Target, an FeS cluster biogenesis domain-containing protein (possibly a single domain of it): MELLLTEEAKEKLQNQINEGEQVLLDIEDGDGPFADSLVTCQLDTSFRLIIVKKNTTKDLSLYTEKVKTPIGVIWIKKSALIYMDNPTTIAVEPTYKSLQLKGASGLLKGNLQIMHAE

Starting binder, a 126-residue nanobody: EVQLVESGGGLVQAGDSLRLSCTASGRTSSISKMAWFRQAPGKEREFVSVILLEYGVTDYADSVRGRFSISADSAKNTVYLQMNSLKPEDTAVYYCAVILNYRGSYPRLPESYAHWGQGTQVTVSS

A model of the two together, with the target as the first chain:
């Protein structure tokens, strides 16, 4: 799996990551340490980035795919891989300047949100 | 070109199990995902299950989760669907389909699939 960043996406993400923090590419499928109890059998794909503090006690075992990127390592949730193209690109939407997730199949996530977790 | 042949369909009673197979031939090295869809009479084709071959990652429709299991045998270019605890509402033609070249971020949509088999009938009587 390759994960690409546009220059604008790289710049935007670098400003939000502190030293030693881990970056996760997540899918809200109701599983894992960041799951919201309100998220159930959703039909749409709900990608997000999670920035986890250096000293987290959360169990990150679901994030098994290590990908090197220009901003460092991003760990991808195993269940997310089946909804991704190879390569997948993190880009910036030109009108609202939000992050997007894109691939050869088109737009995977139009507003890729960043969650800062404990 | 990829060709897909399904087998293993039949008539069974509710609560029974069946195992479907789908064998791929031709240019199989470009296959990234293999999936099962089904279509009941008068209904649209619906997603059942998919496997991402490289990583062994699977996904299932909610209606079959916990009852059906998808697996692959790369040595035989074959994917299987193990169907347990079958119900009359599982009655349908089951189709095998593939996604090529690491494309298809929407694996639950039939439009994402490049090639389809001809289908195998599964009938579950009460």

The site centers on the target's K78 to N86, which runs from a helix into a loop, and takes in M1, E65 and a second loop around S105 to L108. The nanobody meets it with all three CDRs, mostly CDR2 and CDR3. Residues are numbered sequentially along each chain, without an antibody numbering scheme.

Every structure and binding outcome here is computed, not measured. Each variant makes one change to the template, meaning the best design so far.

With R108H in CDR3, would the binder be predicted to hold the target more firmly?

Result: No, about as firmly as before. The arginine hydrogen-bonds to the target's Y83, while the shorter histidine makes no lasting contact. That bond appears dispensable, and the template keeps R108.

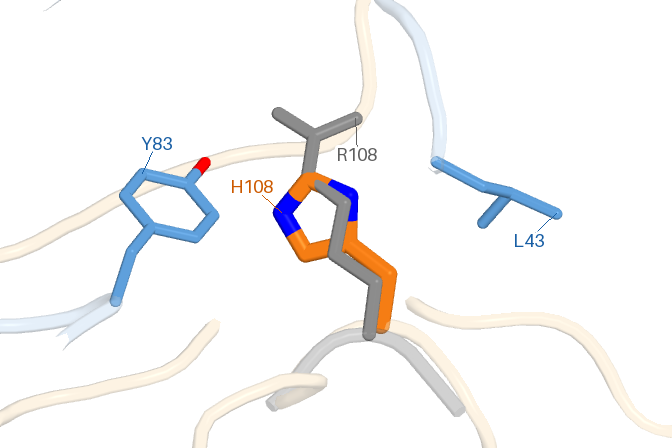
R108H beside the target's L43 and Y83, with the old side chain in gray, the new one in orange and target residues in blue. Only one of the repeated predictions is pictured each time, with dashes for its possible hydrogen bonds; a bond that most other predictions lack is treated as absent in the text.

Does Y55Q in CDR2 increase predicted binding, decrease it or leave it unchanged?

Result: It decreases it. The tyrosine hydrogen-bonds to the target's E65 and M1 backbone while resting against E65 and L81. Glutamine keeps only the L81 contact. Although polar, it seems unable to replace a broad ring with a hydroxyl at its tip, so Y55 stays.

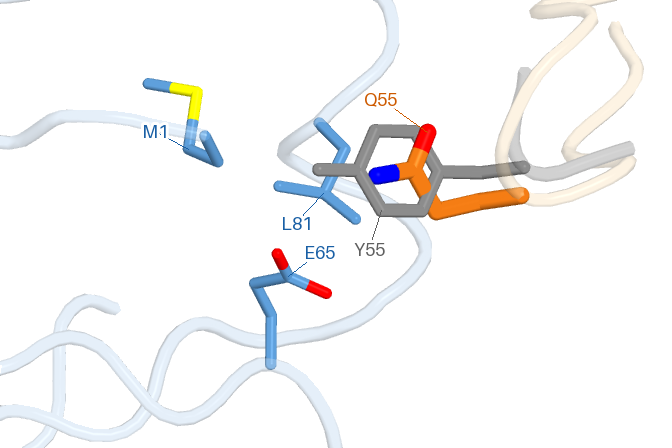
Y55Q with the target's M1, E65 and L81.

Is there a predicted binding penalty for P107V in CDR3?

Result: None; it's a bonus. Proline touches the target's Y83, and valine touches both Y83 and I82. The branched hydrocarbon probably covers this greasy patch better, even though the binder's S105 loses contact with the target's L108. V107 joins the template.

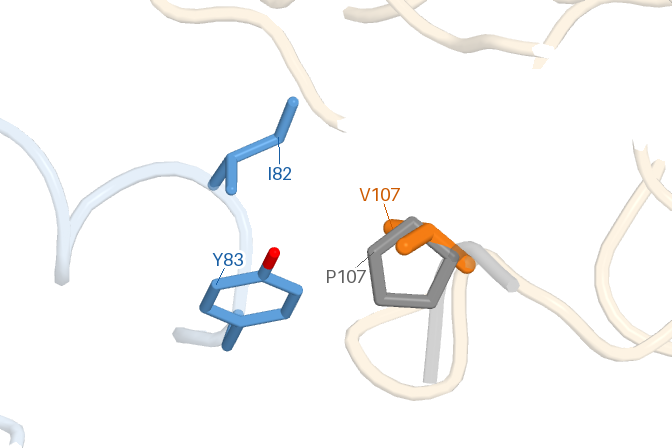
P107V with the target's I82 and Y83.

Would D59Y in CDR2 tighten the modelled grip?

Result: No, it loosens it greatly. The aspartate hydrogen-bonds to the target's Y83 and lies against it. With tyrosine, the model cannot place the binder reliably, so the new contacts are unknown. A large ring may simply not fit, and D59 stays.

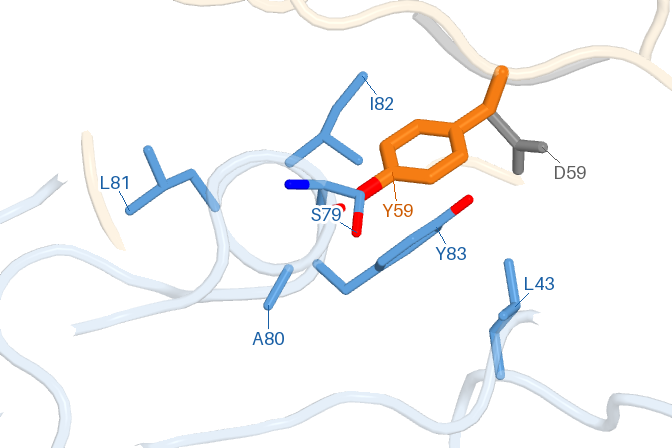
D59Y laid onto the template's pose, with the target's L43 and S79 through Y83.

Does predicted binding rise, fall or hold with D59I?

Result: It falls sharply, again with no trustworthy pose. Isoleucine is smaller than tyrosine but cannot hydrogen-bond to the target's Y83. Together, these variants suggest a need for a compact polar side chain, and the template keeps its aspartate.

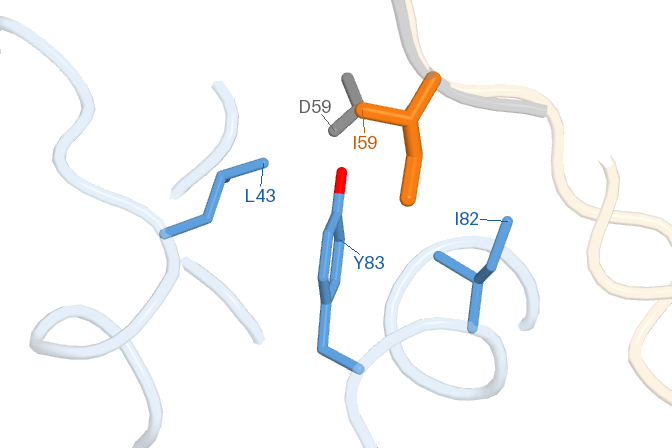
D59I laid onto the template's pose, with the target's L43, I82 and Y83.

Does L52M in CDR2 cost any predicted binding?

Result: Yes, it carries a penalty. Both side chains sit against the target's L81 and I82, so the contacts don't explain the loss. Leucine's branched shape may fit more snugly than flexible methionine. L52 stays.

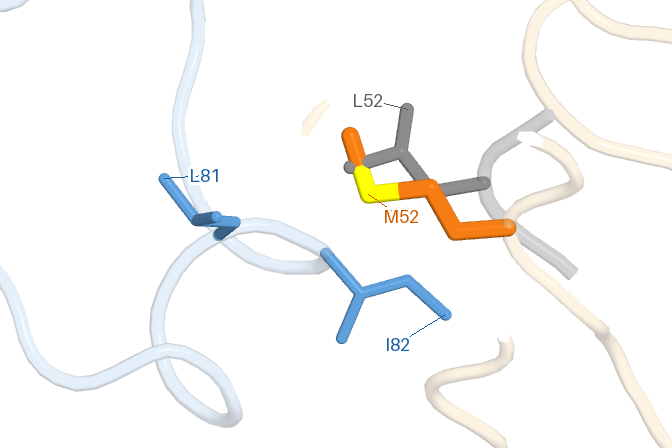
L52M with the target's L81 and I82.

Would the binder be expected to hold on more firmly with G104K in CDR3?

Result: No, far less firmly. The backbone hydrogen bond to the target's D85 survives, but lysine adds no salt bridge to that acid, and the binder's K33 loses its bond to the target's I82 backbone. The loop may need glycine's small size or backbone freedom, so G104 remains.

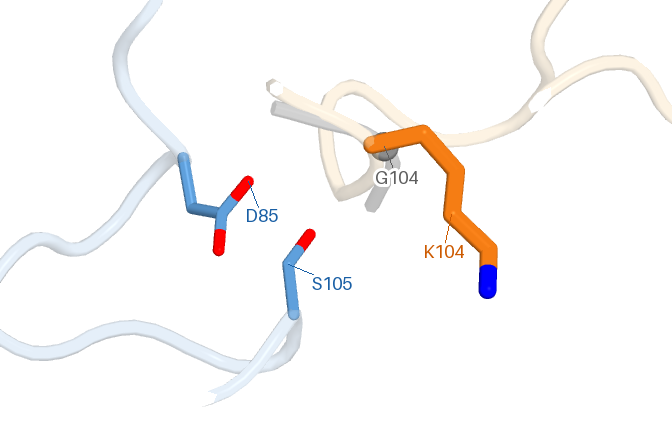
G104K with the target's D85 and S105.

How does V57Q in CDR2 affect predicted binding: up, down or unchanged?

Result: Down. Valine nestles against the target's K78, S79 and I82, whereas glutamine keeps K78 and S79 but lets go of I82. Losing that hydrophobic contact is the likely cost. V57 stays.

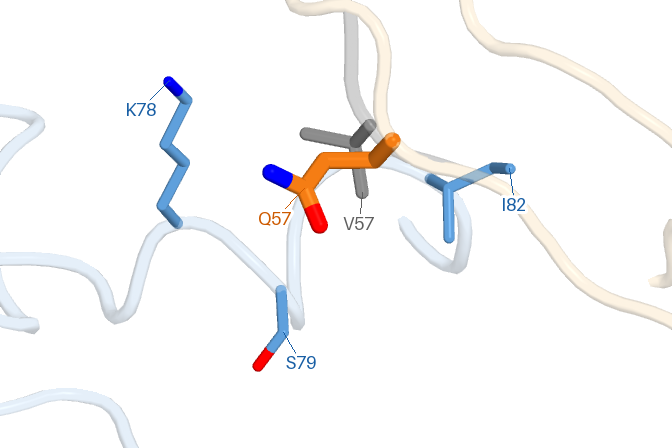
V57Q with the target's K78, S79 and I82.

Any predicted penalty from V107Q?

Result: None, and no bonus either. Glutamine keeps valine's contact with the target's I82 but drops Y83, and the surroundings rearrange. The binder's Y102 bonds to the target's L81 backbone and touches M84, while the binder's G104 forms a backbone bond with M84.

Meanwhile, the binder's V50 leaves I82, and its S105 loses both the M84 contact and its bond to the target's S105. These gains and losses may cancel, and the template keeps valine.

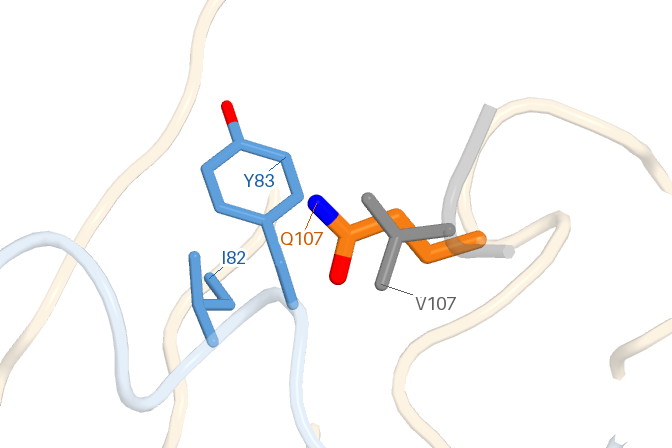
V107Q with the target's I82 and Y83.

Would Y106R in CDR3 give a firmer predicted hold?

Result: Yes, a firmer one. Tyrosine leans on the target's S105 and hydrogen-bonds to its L107 backbone. Arginine gives up the S105 contact but keeps the bond, and the binder's K33 gains one to the target's M84 backbone. The benefit may therefore be partly indirect. R106 enters the template.

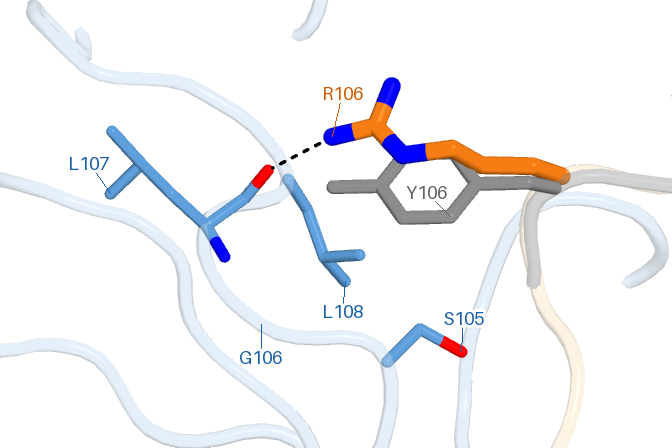
Y106R with the target's S105, G106, L107 and L108.

Is predicted binding increased, decreased or unchanged by Y102W in CDR3?

Result: Increased. Tyrosine rests on the target's N86, and their backbones share a hydrogen bond. Tryptophan preserves this and spreads onto the target's M1 and D85, while the binder's S105 regains the target's L108. The larger ring plausibly covers surface that tyrosine leaves open, and W102 is carried forward.

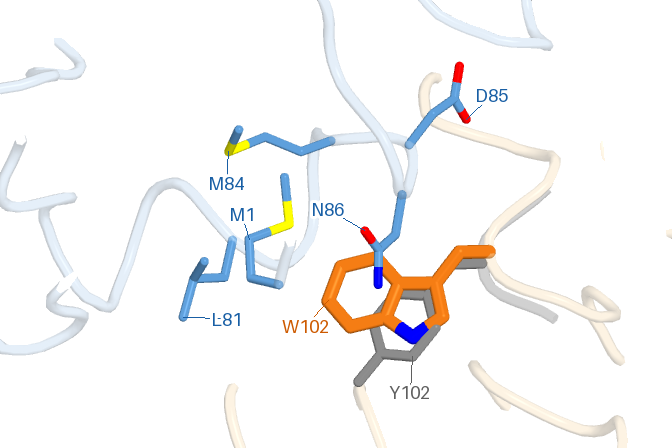
Y102W with the target's M1, L81, M84, D85 and N86.

Does W102N bring a penalty in the model?

Result: Yes, a heavy one. Asparagine retains the packing and backbone bond with the target's N86 but misses M1 and D85. The binder's S105 also trades the target's L108 for Y83. Since the backbone bond is present with tyrosine, tryptophan and asparagine alike, side-chain surface probably separates them. W102 stays.

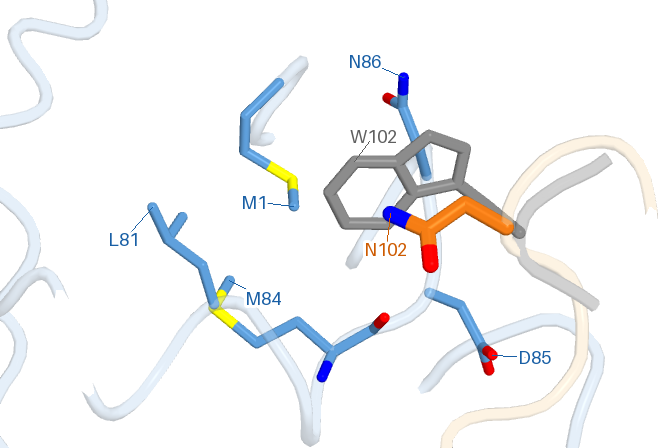
W102N with the target's M1, L81, M84, D85 and N86.

With T58K in CDR2, would the modelled hold be firmer?

Result: No, about the same. Threonine and lysine both only graze the target's I82, so the added length and charge seem to find no partner. The template keeps T58.

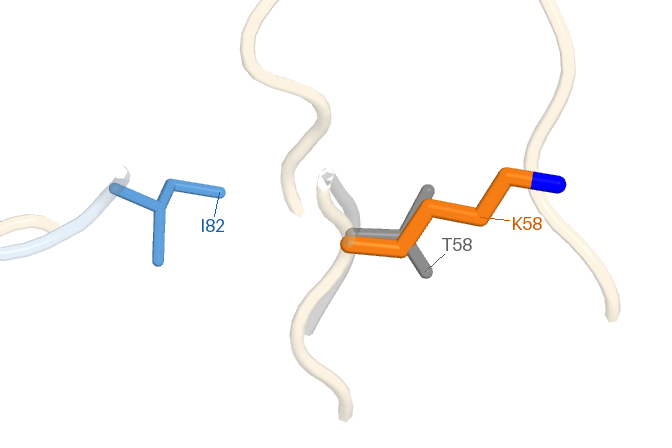
T58K with the target's I82.

Does the reversion V107P raise predicted binding, lower it or leave it alone?

Result: It lowers it. Proline keeps the target's Y83 but loses I82, and the binder's D59 no longer lies against Y83. Valine and glutamine both reach I82 and both fare better than proline, which points to that contact, though proline's rigid backbone could also matter. V107 stays.

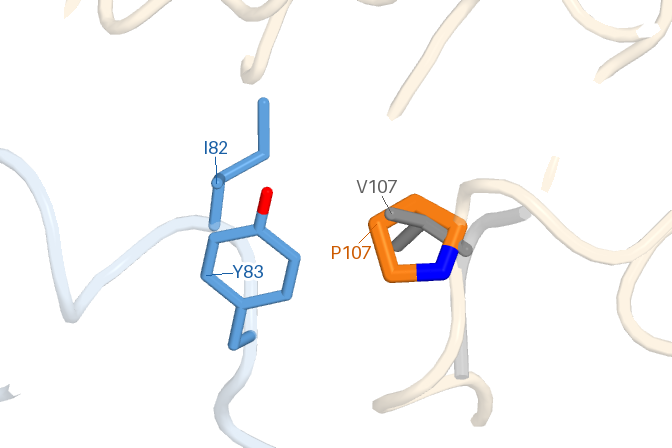
V107P with the target's I82 and Y83.

Is a binding penalty predicted for S105M in the binder's CDR3?

Result: Yes, a large one. Serine tucks against the target's M84 and L108, and its backbone hydrogen-bonds to the target's D85 and S105. Methionine touches the target's S105, G106 and L108, but loses M84 and those bonds.

The binder's R106 also loses its bond to the target's L107, and the binder's V107 slips off I82. New bonds from the binder's W102 to the target's L81 and M84 backbones don't compensate. The extra bulk seems to displace the loop, so serine stays.

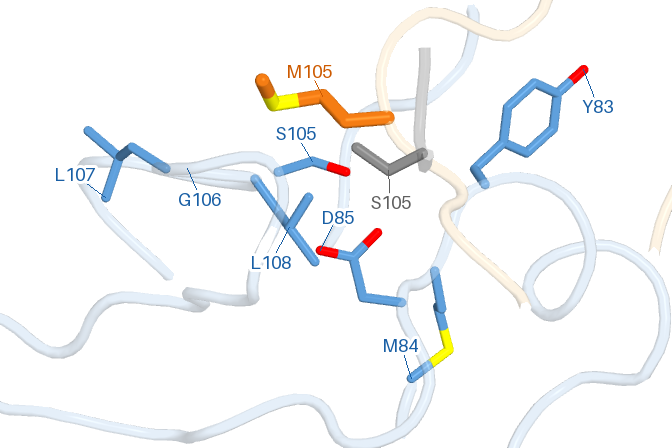
S105M with the target's Y83 to D85 and S105 to L108.

Would R106V be expected to strengthen the hold?

Result: No, it weakens it. Arginine bonds to the target's L107 backbone, while valine makes no persistent contact, and the binder's S105 again loses the target's L108. Tyrosine and arginine both offer reach and a hydrogen-bond donor, which this position appears to use. R106 remains.

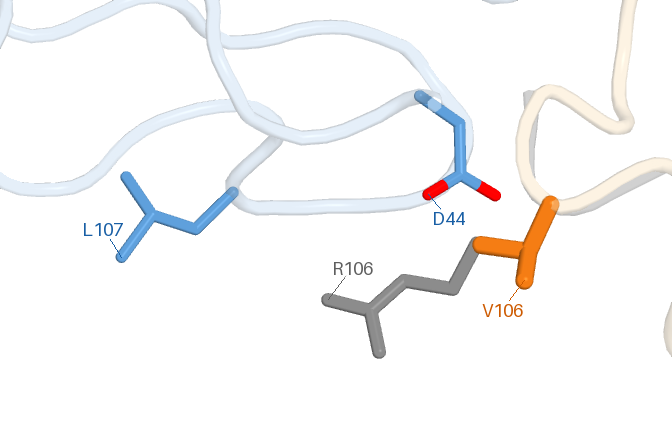
R106V with the target's D44 and L107.

Does T58P move predicted binding up, down or not at all?

Result: Down. Proline, like threonine, hardly brushes the target's I82, so direct contacts offer no explanation. Since lysine is tolerated here, proline may be disturbing the backbone between the binder's V57 and D59. T58 stays.

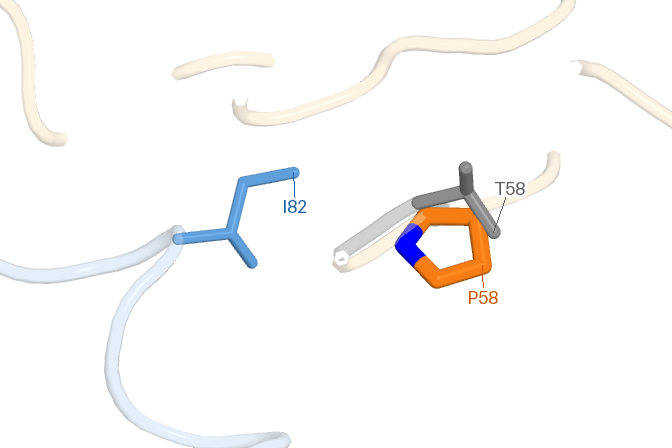
T58P with the target's I82.

The best design overall carries Y102W, Y106R and P107V, all in CDR3. It is predicted to bind far better than the starting nanobody, with a confidently modelled interface.

Final sequence: EVQLVESGGGLVQAGDSLRLSCTASGRTSSISKMAWFRQAPGKEREFVSVILLEYGVTDYADSVRGRFSISADSAKNTVYLQMNSLKPEDTAVYYCAVILNWRGSRVRLPESYAHWGQGTQVTVSS

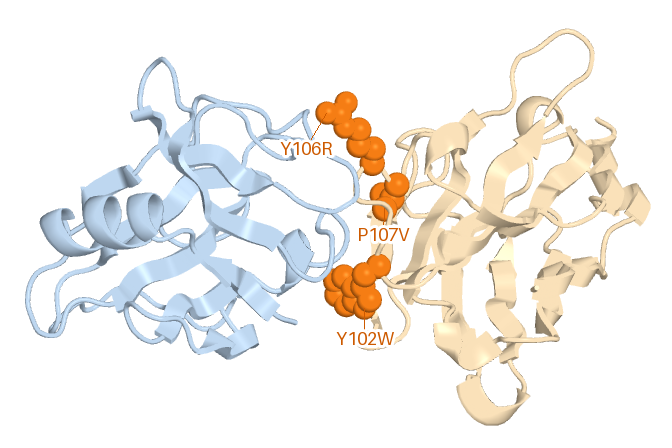
The final complex, with the target in pale blue, the binder in pale orange and side chains that differ from the start as orange spheres.

The predictions favor a binder that surrounds the target's I82 and neighboring L81 with branched hydrophobic side chains, here V50, L52, V57 and V107, although glutamine does about as well at 107. They favor aspartate at binder position 59 to bond with the target's Y83, and tyrosine at 55 to bridge M1, E65 and L81. The binder's K33, never changed, bonds to the target's I82 and M84 backbones.

Along CDR3, they favor a broad aromatic at 102 over the target's M1, D85 and N86, small residues at 104 and 105 that let the backbone bond to the target, and a long hydrogen-bond donor at 106, with arginine the best tried. Binder positions 58 and 108 look more forgiving, accepting lysine and histidine respectively.

The largest predicted losses come from replacing the binder's D59 with tyrosine or isoleucine, adding bulk at 104 or 105, and shrinking 102 to asparagine. The models also argue against proline at 58 or 107, glutamine at 55 or 57, methionine at 52 and valine at 106.